Designing a minibinder for an HD domain-containing protein from Dacrymycetaceae

The surface covered by the binder consisted of a helical stretch of the target, a short neighbouring helix and the loop residues around it. It was rich in charged side chains, mostly acidic, with aromatic and aliphatic groups among them. The target was an HD domain-containing protein from Dacrymycetaceae, and the sequence used may represent a single domain of it.

Target sequence: MQGYTPYQQELLKLAEQLMHSEMANNDPSHDVFHVLRVRKTAIRLADSLAHSTALNIWMVDMAALLHDINDHKYATSTSGTVGLKEIYERMSRDDAAQLEWILERVSWSKEKRRREEGTWGELEEACVELHCVQDADRLDAIGAFGIMRCAAFSAVTKRPLYAEGRNDTAIAHFHEKLLNIAGSLKTELGTQLGIRRHQVMLDFLASVDDEVKDINLS

Starting minibinder, 92 residues: SFEEREDRLRDRAIEYLRENGRQKDVGEELRRLFVEAFGEGADDALSRSVRRLVDSYRNEGIDPSESDIRYTVAMALRALREKRRRDEDDDR

Backbone model:
Amino acid sequence: MQGYTPYQQELLKLAEQLMHSEMANNDPSHDVFHVLRVRKTAIRLADSLAHSTALNIWMVDMAALLHDINDHKYATSTSGTVGLKEIYERMSRDDAAQLEWILERVSWSKEKRRREEGTWGELEEACVELHCVQDADRLDAIGAFGIMRCAAFSAVTKRPLYAEGRNDTAIAHFHEKLLNIAGSLKTELGTQLGIRRHQVMLDFLASVDDEVKDINLS
Amino acid sequence: SFEEREDRLRDRAIEYLRENGRQKDVGEELRRLFVEAFGEGADDALSRSVRRLVDSYRNEGIDPSESDIRYTVAMALRALREKRRRDEDDDR
Repeated sequence: MQGYTPYQQELLKLAEQLMHSEMANNDPSHDVFHVLRVRKTAIRLADSLAHSTALNIWMVDMAALLHDINDHKYATSTSGTVGLKEIYERMSRDDAAQLEWILERVSWSKEKRRREEGTWGELEEACVELHCVQDADRLDAIGAFGIMRCAAFSAVTKRPLYAEGRNDTAIAHFHEKLLNIAGSLKTELGTQLGIRRHQVMLDFLASVDDEVKDINLS
Repeated sequence: SFEEREDRLRDRAIEYLRENGRQKDVGEELRRLFVEAFGEGADDALSRSVRRLVDSYRNEGIDPSESDIRYTVAMALRALREKRRRDEDDDR
């Protein structure tokens, strides 16, 4: 809205509509409200960089809105895939190329896989728009909301919160992935925000350990 | 028109990268395509991202994906458009 062209405003409206329709019935671990928090955070991160770095804030806004839709391309959800193609068709070819490229790279798992395969390079290290969306998404996966989202995911997937000796629990997921996220943040403001959110998770896990010890002593 | 020349340049650059993305002289050939389409001023707008793509994929020994190619060409054209805008502002 502020400084966006009519072209950009129309595409944002289409992206908002697609996001709301695709996420409307999702569980709390990846619902509409998760996407809205990521959007607001990504714009805040982009604003913090705009004074020292040229970046396309509209592209950050678009990618944040659509970042979870792209993660469904191996699922049975054809409506999300069709909706993305319709948005790309209304974009200039250059904007569509940038958005598609960014969306293929946002998630933690996609970056990890590309680094292992040797396909994460200087293009990715230079794309500030990508970094803003990556950090915003990762920041929502940690800290207070991250703890709640992790529990919600376990409930939907019928995985235990805690079970000694199992690796498919909510607590195991902290050690496998979530505790590594703060070290992977790419923007200065994102890194600053990640420090406290990481500590919140460490304090939470320490409390879990204490309660488990109490249970086992009795 | 300018838009038609951009479209032809985009298509030619994508096709060239698709066929030749790992060759030693890819950066120089892309420069020639830009200069041919828009003159010597386009050389100054040579995209850093185009150069980085070429260097990255040559060093890794892998072909760029279709999305890498389209992204790289898009960023090079954006750099060209930004240079044209700055030059027009300086002429005021």

All structures and all changes in binding described here were computational predictions, and none was checked by experiment.

In the starting model, binder helix 4 ran along the target. Its S67 hydrogen-bonded to target E104, while its D68 hydrogen-bonded to target W101 and formed a salt bridge with target R105. Binder R70 paired with target E100, and binder Y71 lay against target Q98 and W101. Further along, binder M75 met target Q98, and binder A74 and R81 met target D94. From helix 1, binder R10 and D11 paired with target D94 and R93, respectively. Binder L53, in helix 3, rested on target L123, and the binder's loop residue I62 rested on target T119.

A script chose the replacements. Each mutant was made from the running best and compared with it.

Mutant 1. The replacements L53F and Y57W in helix 3, together with T72L in helix 4, were predicted to improve binding. Binder L53 had contacted only target L123, whereas the phenylalanine spread across target E122, L123 and A126. Binder W57 grazed target L123, where the tyrosine had made no lasting contact, and position 72 lost its faint contact with that residue. Elsewhere, binder S56 settled against target E122, binder E60 came near the same negative charge, and binder M75 left target Q98. The broad phenyl ring plausibly covered the small nonpolar patch better, but this mutant could not apportion the credit. All three replacements were carried forward.

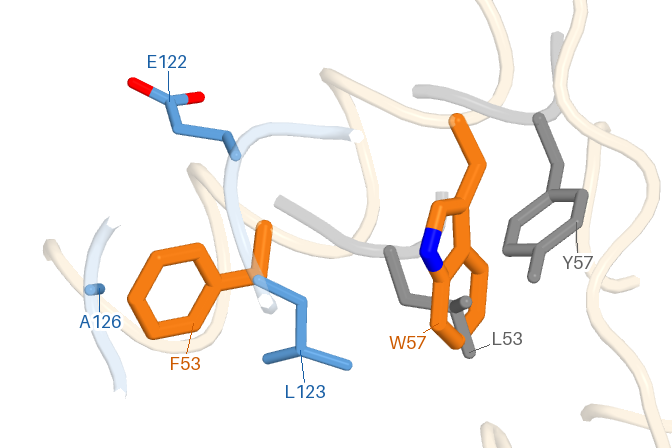
Binder replacements L53F and Y57W are shown near target E122, L123 and A126, with old side chains in gray, new ones in orange and target residues in blue. Here and below, any dashes link polar atoms that lie close in one sampled model; the description keeps to bonds found in a majority of the models.

Mutant 2. With S56N in helix 3, predicted affinity decreased. The serine had fitted against target E122, and the asparagine instead made a hydrogen bond to that residue's backbone. An amide must give up water to form such a bond, and here the exchange may not have paid. Asparagine is also a rather poor helix former. The running best kept S56.

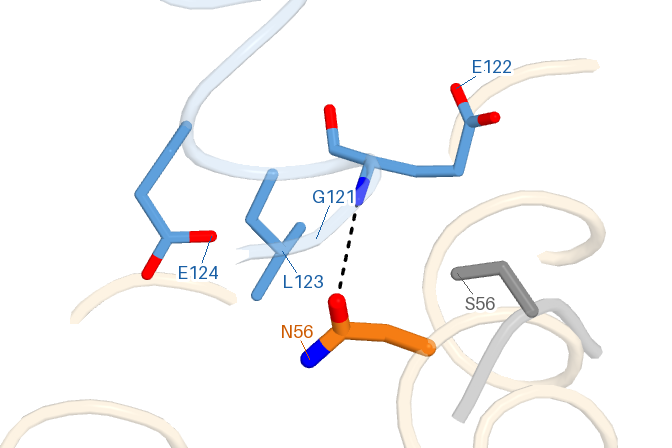
Binder replacement S56N is shown beside target G121, E122, L123 and E124.

Mutant 3. M75S, in helix 4, ranked lower than the running best. The methionine had only brushed target L123, and the serine made no stable contact. The effects extended to helix 3, where binder F53 lost target A126 and binder S56 lost target E122. This suggested that the long nonpolar side chain helped to position its neighbours, despite touching little of the target itself. M75 was retained.

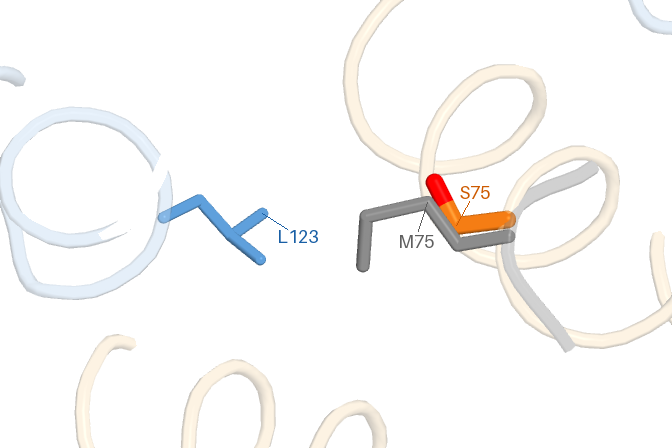
Binder replacement M75S is shown with target L123.

Mutant 4. The mutant carrying D63R, in the loop before helix 4, was predicted to bind better. Neither the aspartate nor the arginine had a persistent partner on the target, so direct contacts did not explain the gain. Exchanging a negative charge for a positive one may have suited the largely acidic site at longer range. D63R joined the running best.

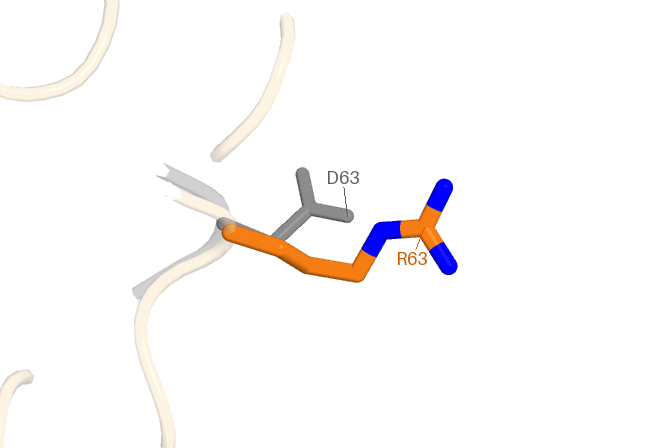
Binder replacement D63R is shown, with no target residue near enough to be drawn.

Mutant 5. L77M, in helix 4, was predicted to stabilize the complex. Leucine and methionine alike made only glancing contact with target D94, which left the cause unclear. Methionine is unbranched and more flexible, and it might have fitted more easily among the surrounding side chains. This mutant became the running best.

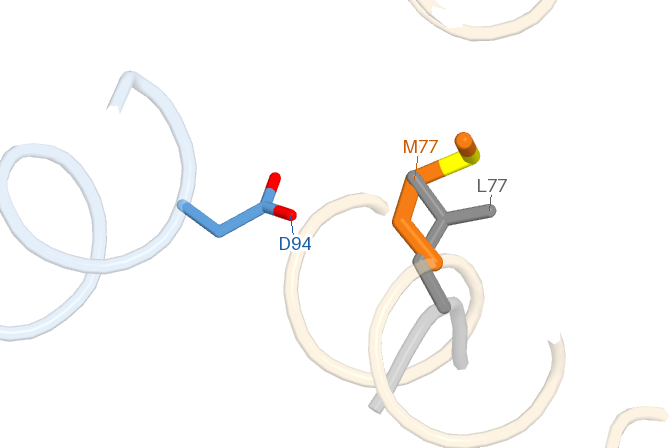
Binder replacement L77M is shown next to target D94.

Mutant 6. L80K, further along helix 4, sharply decreased predicted affinity. Position 80 had no lasting contact with the target before or after, so the explanation probably lay inside the binder. If the leucine helped to hold the helices together, a charged lysine would have been costly in its place. The replacement was discarded.

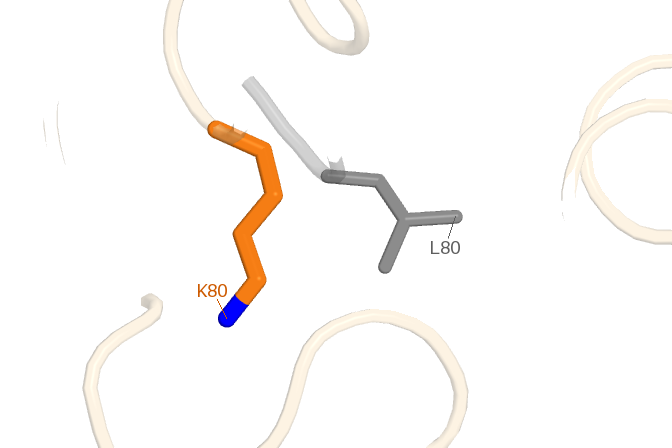
Binder replacement L80K is shown, with no target residue within drawing distance.

Mutant 7. D68F, in helix 4, was predicted to destabilize the complex greatly. The aspartate had accepted a hydrogen bond from target W101 and paired with target R105, although it also sat near the like charge of target E124. The mutant could not be placed reliably on the target, so its contacts were unknown. A phenyl ring can supply neither polar interaction, and that loss, perhaps with crowding, likely outweighed any relief of repulsion. D68 stayed.

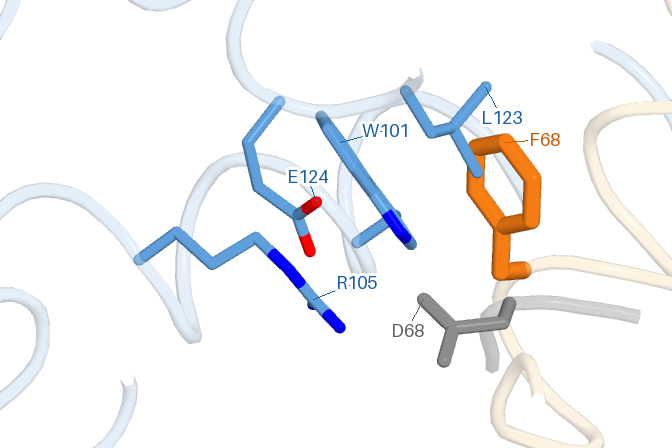
Binder replacement D68F is overlaid on the earlier design's pose, with target W101, R105, L123 and E124.

Mutant 8. The combination of D11E in helix 1, F53L in helix 3 and M77L in helix 4 ranked far lower. Binder E11 preserved the salt bridge to target R93, and position 77 still skimmed target D94. Binder L53 held on to target E122 and L123 but fell short of A126, and the salt bridge between binder R70 and target E100 disappeared. Undoing the favourable L77M and shrinking position 53 were both reasonable suspects, though this mutant did not separate them from D11E. None was kept.

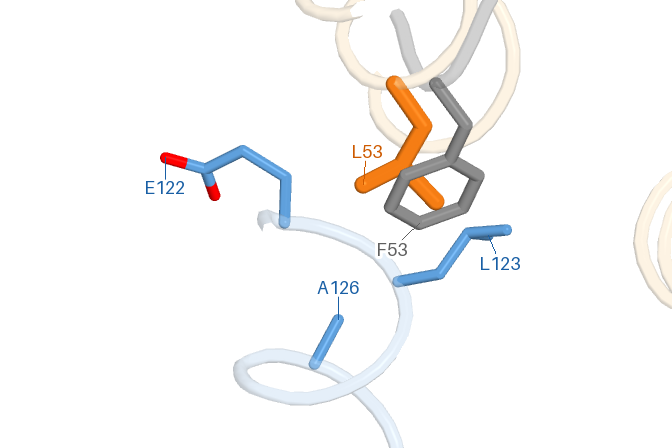
Binder replacement F53L is shown against target E122, L123 and A126.

Mutant 9. With D7E in helix 1 and both F53L and N59D in helix 3, the design was predicted to bind worse. Either acid at binder position 7 formed a salt bridge with target R93, and neither residue at binder position 59 engaged the target steadily. The visible difference was again the loss of target A126 from the reach of position 53, although the other replacements could also have mattered. The running best was unchanged.

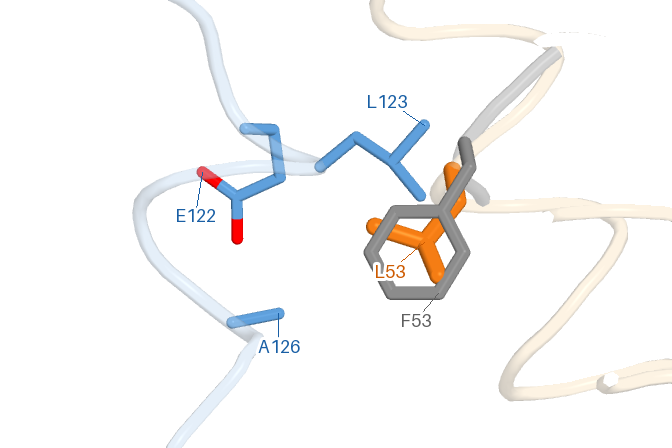
Binder replacement F53L from this mutant is shown with target E122, L123 and A126.

Mutant 10. L72V, in helix 4, left predicted affinity about the same. The leucine had made no consistent contact, whereas the valine lay against target L123. The new contact may have been too minor to matter, or it may have been offset by valine's weaker preference for helices. The running best kept L72.

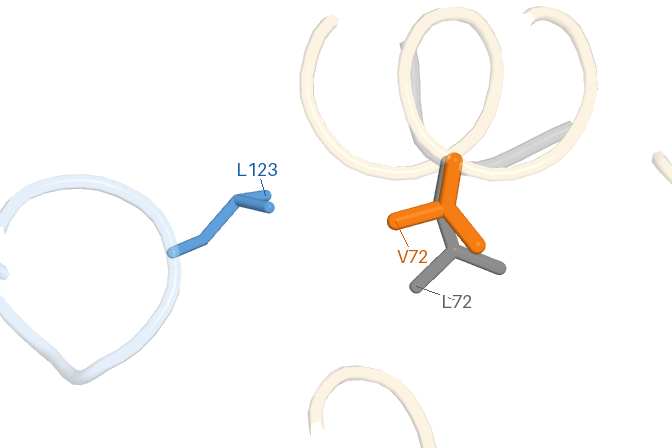
Binder replacement L72V is shown near target L123.

Mutant 11. The helix 4 mutant A74H was predicted to bind much worse. The alanine's methyl group had sat directly against target D94, and with histidine no dependable binding arrangement emerged. The helices probably approached too closely here to admit a ring, so the small side chain may have been filling all the available room. A74 was retained.

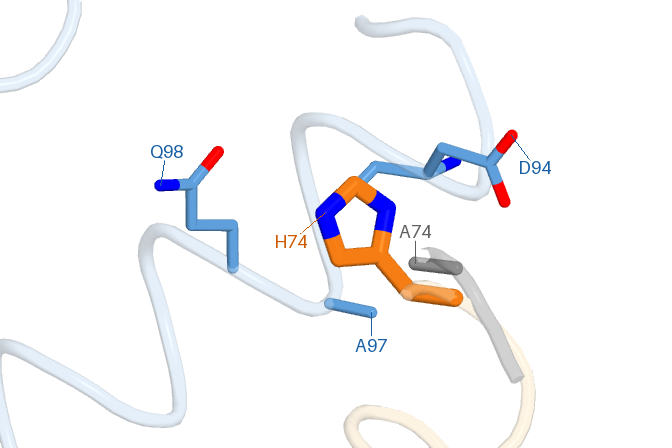
Binder replacement A74H is shown with target D94, A97 and Q98.

Mutant 12. F53L on its own caused a large decrease in predicted affinity. From helix 3, the leucine still met target E122 and L123, but it lacked the phenylalanine's contact with A126. This mutant isolated position 53 and supported the inference that the ring's extra reach mattered. The milder decline of mutant 9, which included the same replacement, hinted that the cost depended on accompanying changes, in a way the contacts did not reveal. F53 remained.

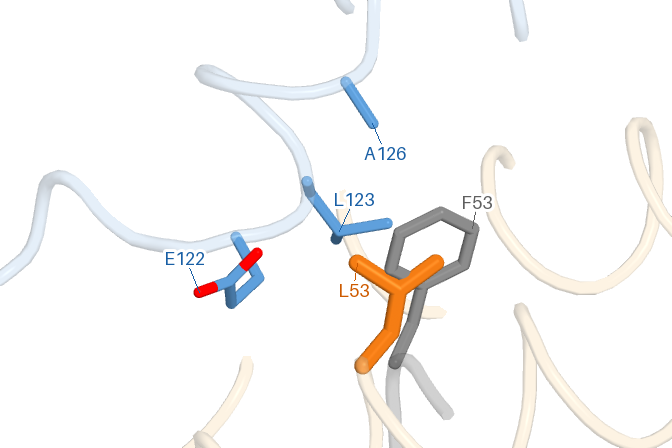
The single binder replacement F53L is shown beside target E122, L123 and A126.

Mutant 13. R78E, in helix 4, was predicted to destabilize the complex strongly. In the running best, the arginine formed a salt bridge with target D95 and a hydrogen bond with target Q98. The glutamate kept only a slight contact with Q98, and binder D7 also lost its pairing with target R93. Reversing the charge near target D94 and D95 likely turned attraction into repulsion. The arginine was kept.

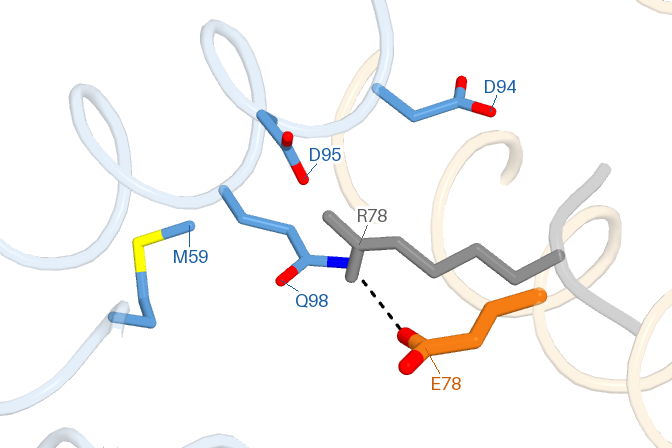
Binder replacement R78E is shown among target M59, D94, D95 and Q98.

Mutant 14. S56Y, in helix 3, ranked far lower. The tyrosine lay against target G121 as well as E122, the serine's partner. Meanwhile binder I62 came off target T119, and binder E60 was no longer near target E122. The bulky ring may have pushed this part of the binder away from the target loop. Together with S56N, the result suggested that the position suited a small residue, and serine stayed.

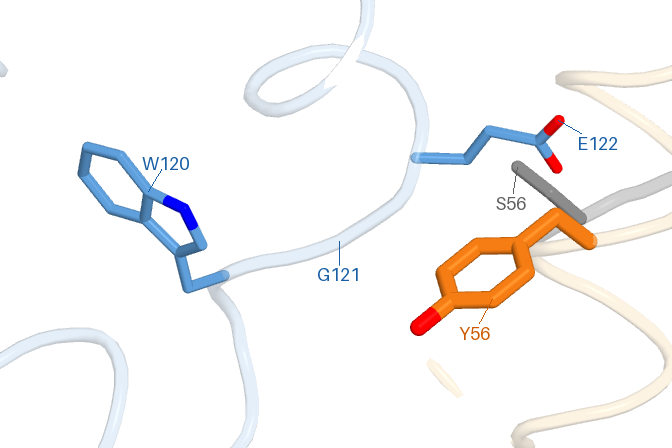
Binder replacement S56Y is shown alongside target W120, G121 and E122.

Mutant 15. When F53Y in helix 3 was combined with S67V and D68M in helix 4, predicted affinity fell steeply. The modelled placement was too uncertain to assign new contacts. Valine could not reproduce the serine side chain's hydrogen bond to target E104, and methionine lacked the carboxylate that had engaged target W101 and R105. Tyrosine added a hydroxyl to the ring that had covered target L123 and A126. The outcome was consistent with D68F, but no single replacement could be blamed, and all were dropped.

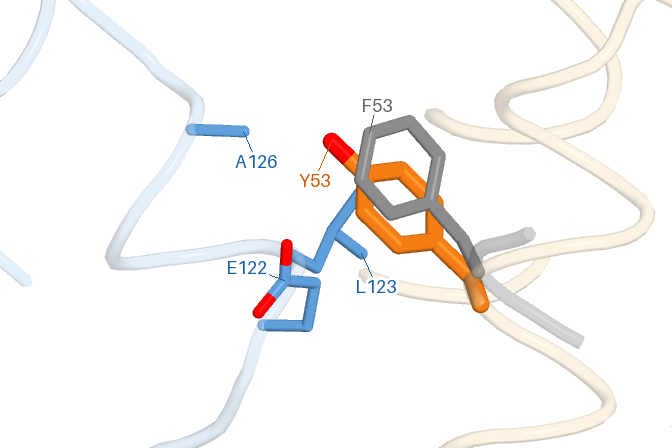
Binder replacement F53Y is superimposed on the earlier design's pose, with target E122, L123 and A126.

Mutant 16. E60Q in helix 3, I62L in the following loop and R70K in helix 4 were together predicted to weaken binding. Binder Q60 removed a negative charge near target E122 and lightly touched G121 and E122. Binder L62 rested on target T119, as the isoleucine had. Binder K70, although still positive, lost the salt bridge to target E100 and merely grazed A97. Arginine's longer reach and broad guanidinium group may have been needed, but the replacements were not tested separately. The running best stood.

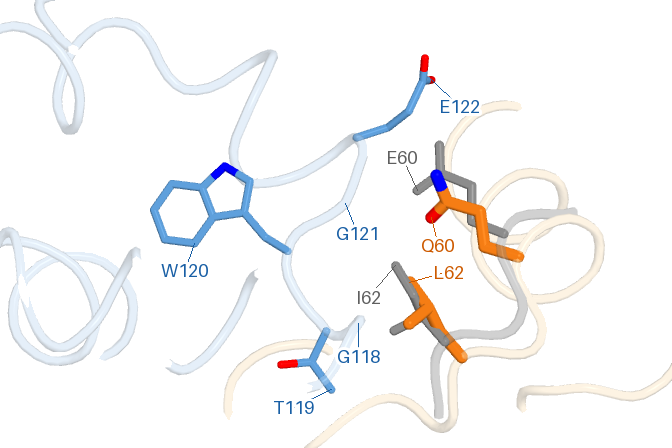
Binder replacements I62L and E60Q are shown with target G118, T119, W120, G121 and E122.

Mutant 17. With Y71S in helix 4, the design was predicted to bind far worse. The tyrosine had nestled against target Q98, W101 and L123, spanning both helical parts of the site. The serine mutant yielded no trustworthy model of the complex. Serine retained a hydroxyl but none of the ring, which pointed to lost aromatic packing as the likely cause. Y71 was kept.

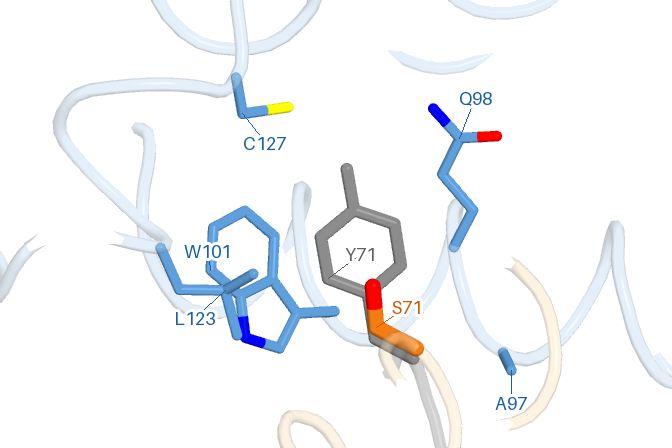
Binder replacement Y71S is laid over the earlier design's pose, with target A97, Q98, W101, L123 and C127.

Mutant 18. R70I, in helix 4, ranked much lower. The arginine had paired with target E100, and with isoleucine the binder's position on the target became uncertain. A short, branched, uncharged side chain could offer that carboxylate no partner. This strengthened the inference that the salt bridge mattered, since mutants 8 and 16 had also lost it. The replacement was not adopted.

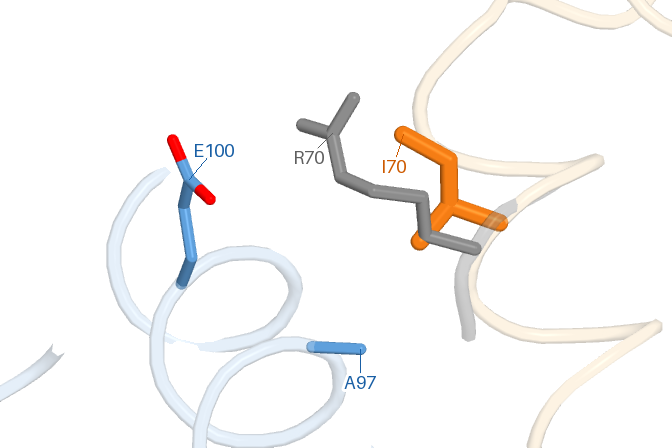
Binder replacement R70I is shown near target A97 and E100.

The best design overall was mutant 5, which carried L53F, Y57W, D63R, T72L and L77M. It ranked far higher than the starting design, and its interface was predicted with confidence.

Final sequence: SFEEREDRLRDRAIEYLRENGRQKDVGEELRRLFVEAFGEGADDALSRSVRRFVDSWRNEGIRPSESDIRYLVAMAMRALREKRRRDEDDDR

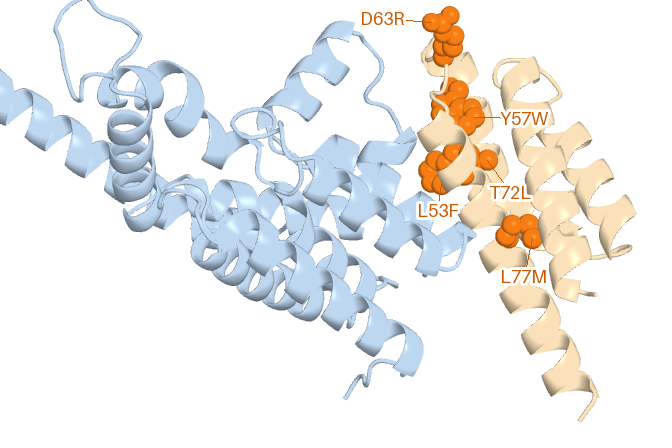
The whole final complex is shown with the target in pale blue, the binder in pale orange and the side chains that differ from the start as orange spheres.

The predictions favoured a binder that combined aromatic packing with well-matched polar groups. The clearest packing preferences were phenylalanine at binder position 53, covering target E122, L123 and A126, and tyrosine at 71, against target Q98, W101 and L123. Around them, the models favoured aspartate at binder position 68 for target W101 and R105, arginine at 70 for target E100, and arginine at 78 for target D95 and Q98. In the final model, further salt bridges joined binder D7 and D11 to target R93, binder R10 and R81 to target D94, and binder R52 to target E122, though none was tested alone.

Small side chains were preferred at binder positions 56 and 74. At positions with little or no target contact, the predictions favoured methionine at 75 and 77, leucine at 80 and arginine at 63. They argued against shrinking the aromatic residues, removing or reversing the paired charges of helix 4, putting polar residues at 75 or 80, and adding bulk where the binder already lay close to the target.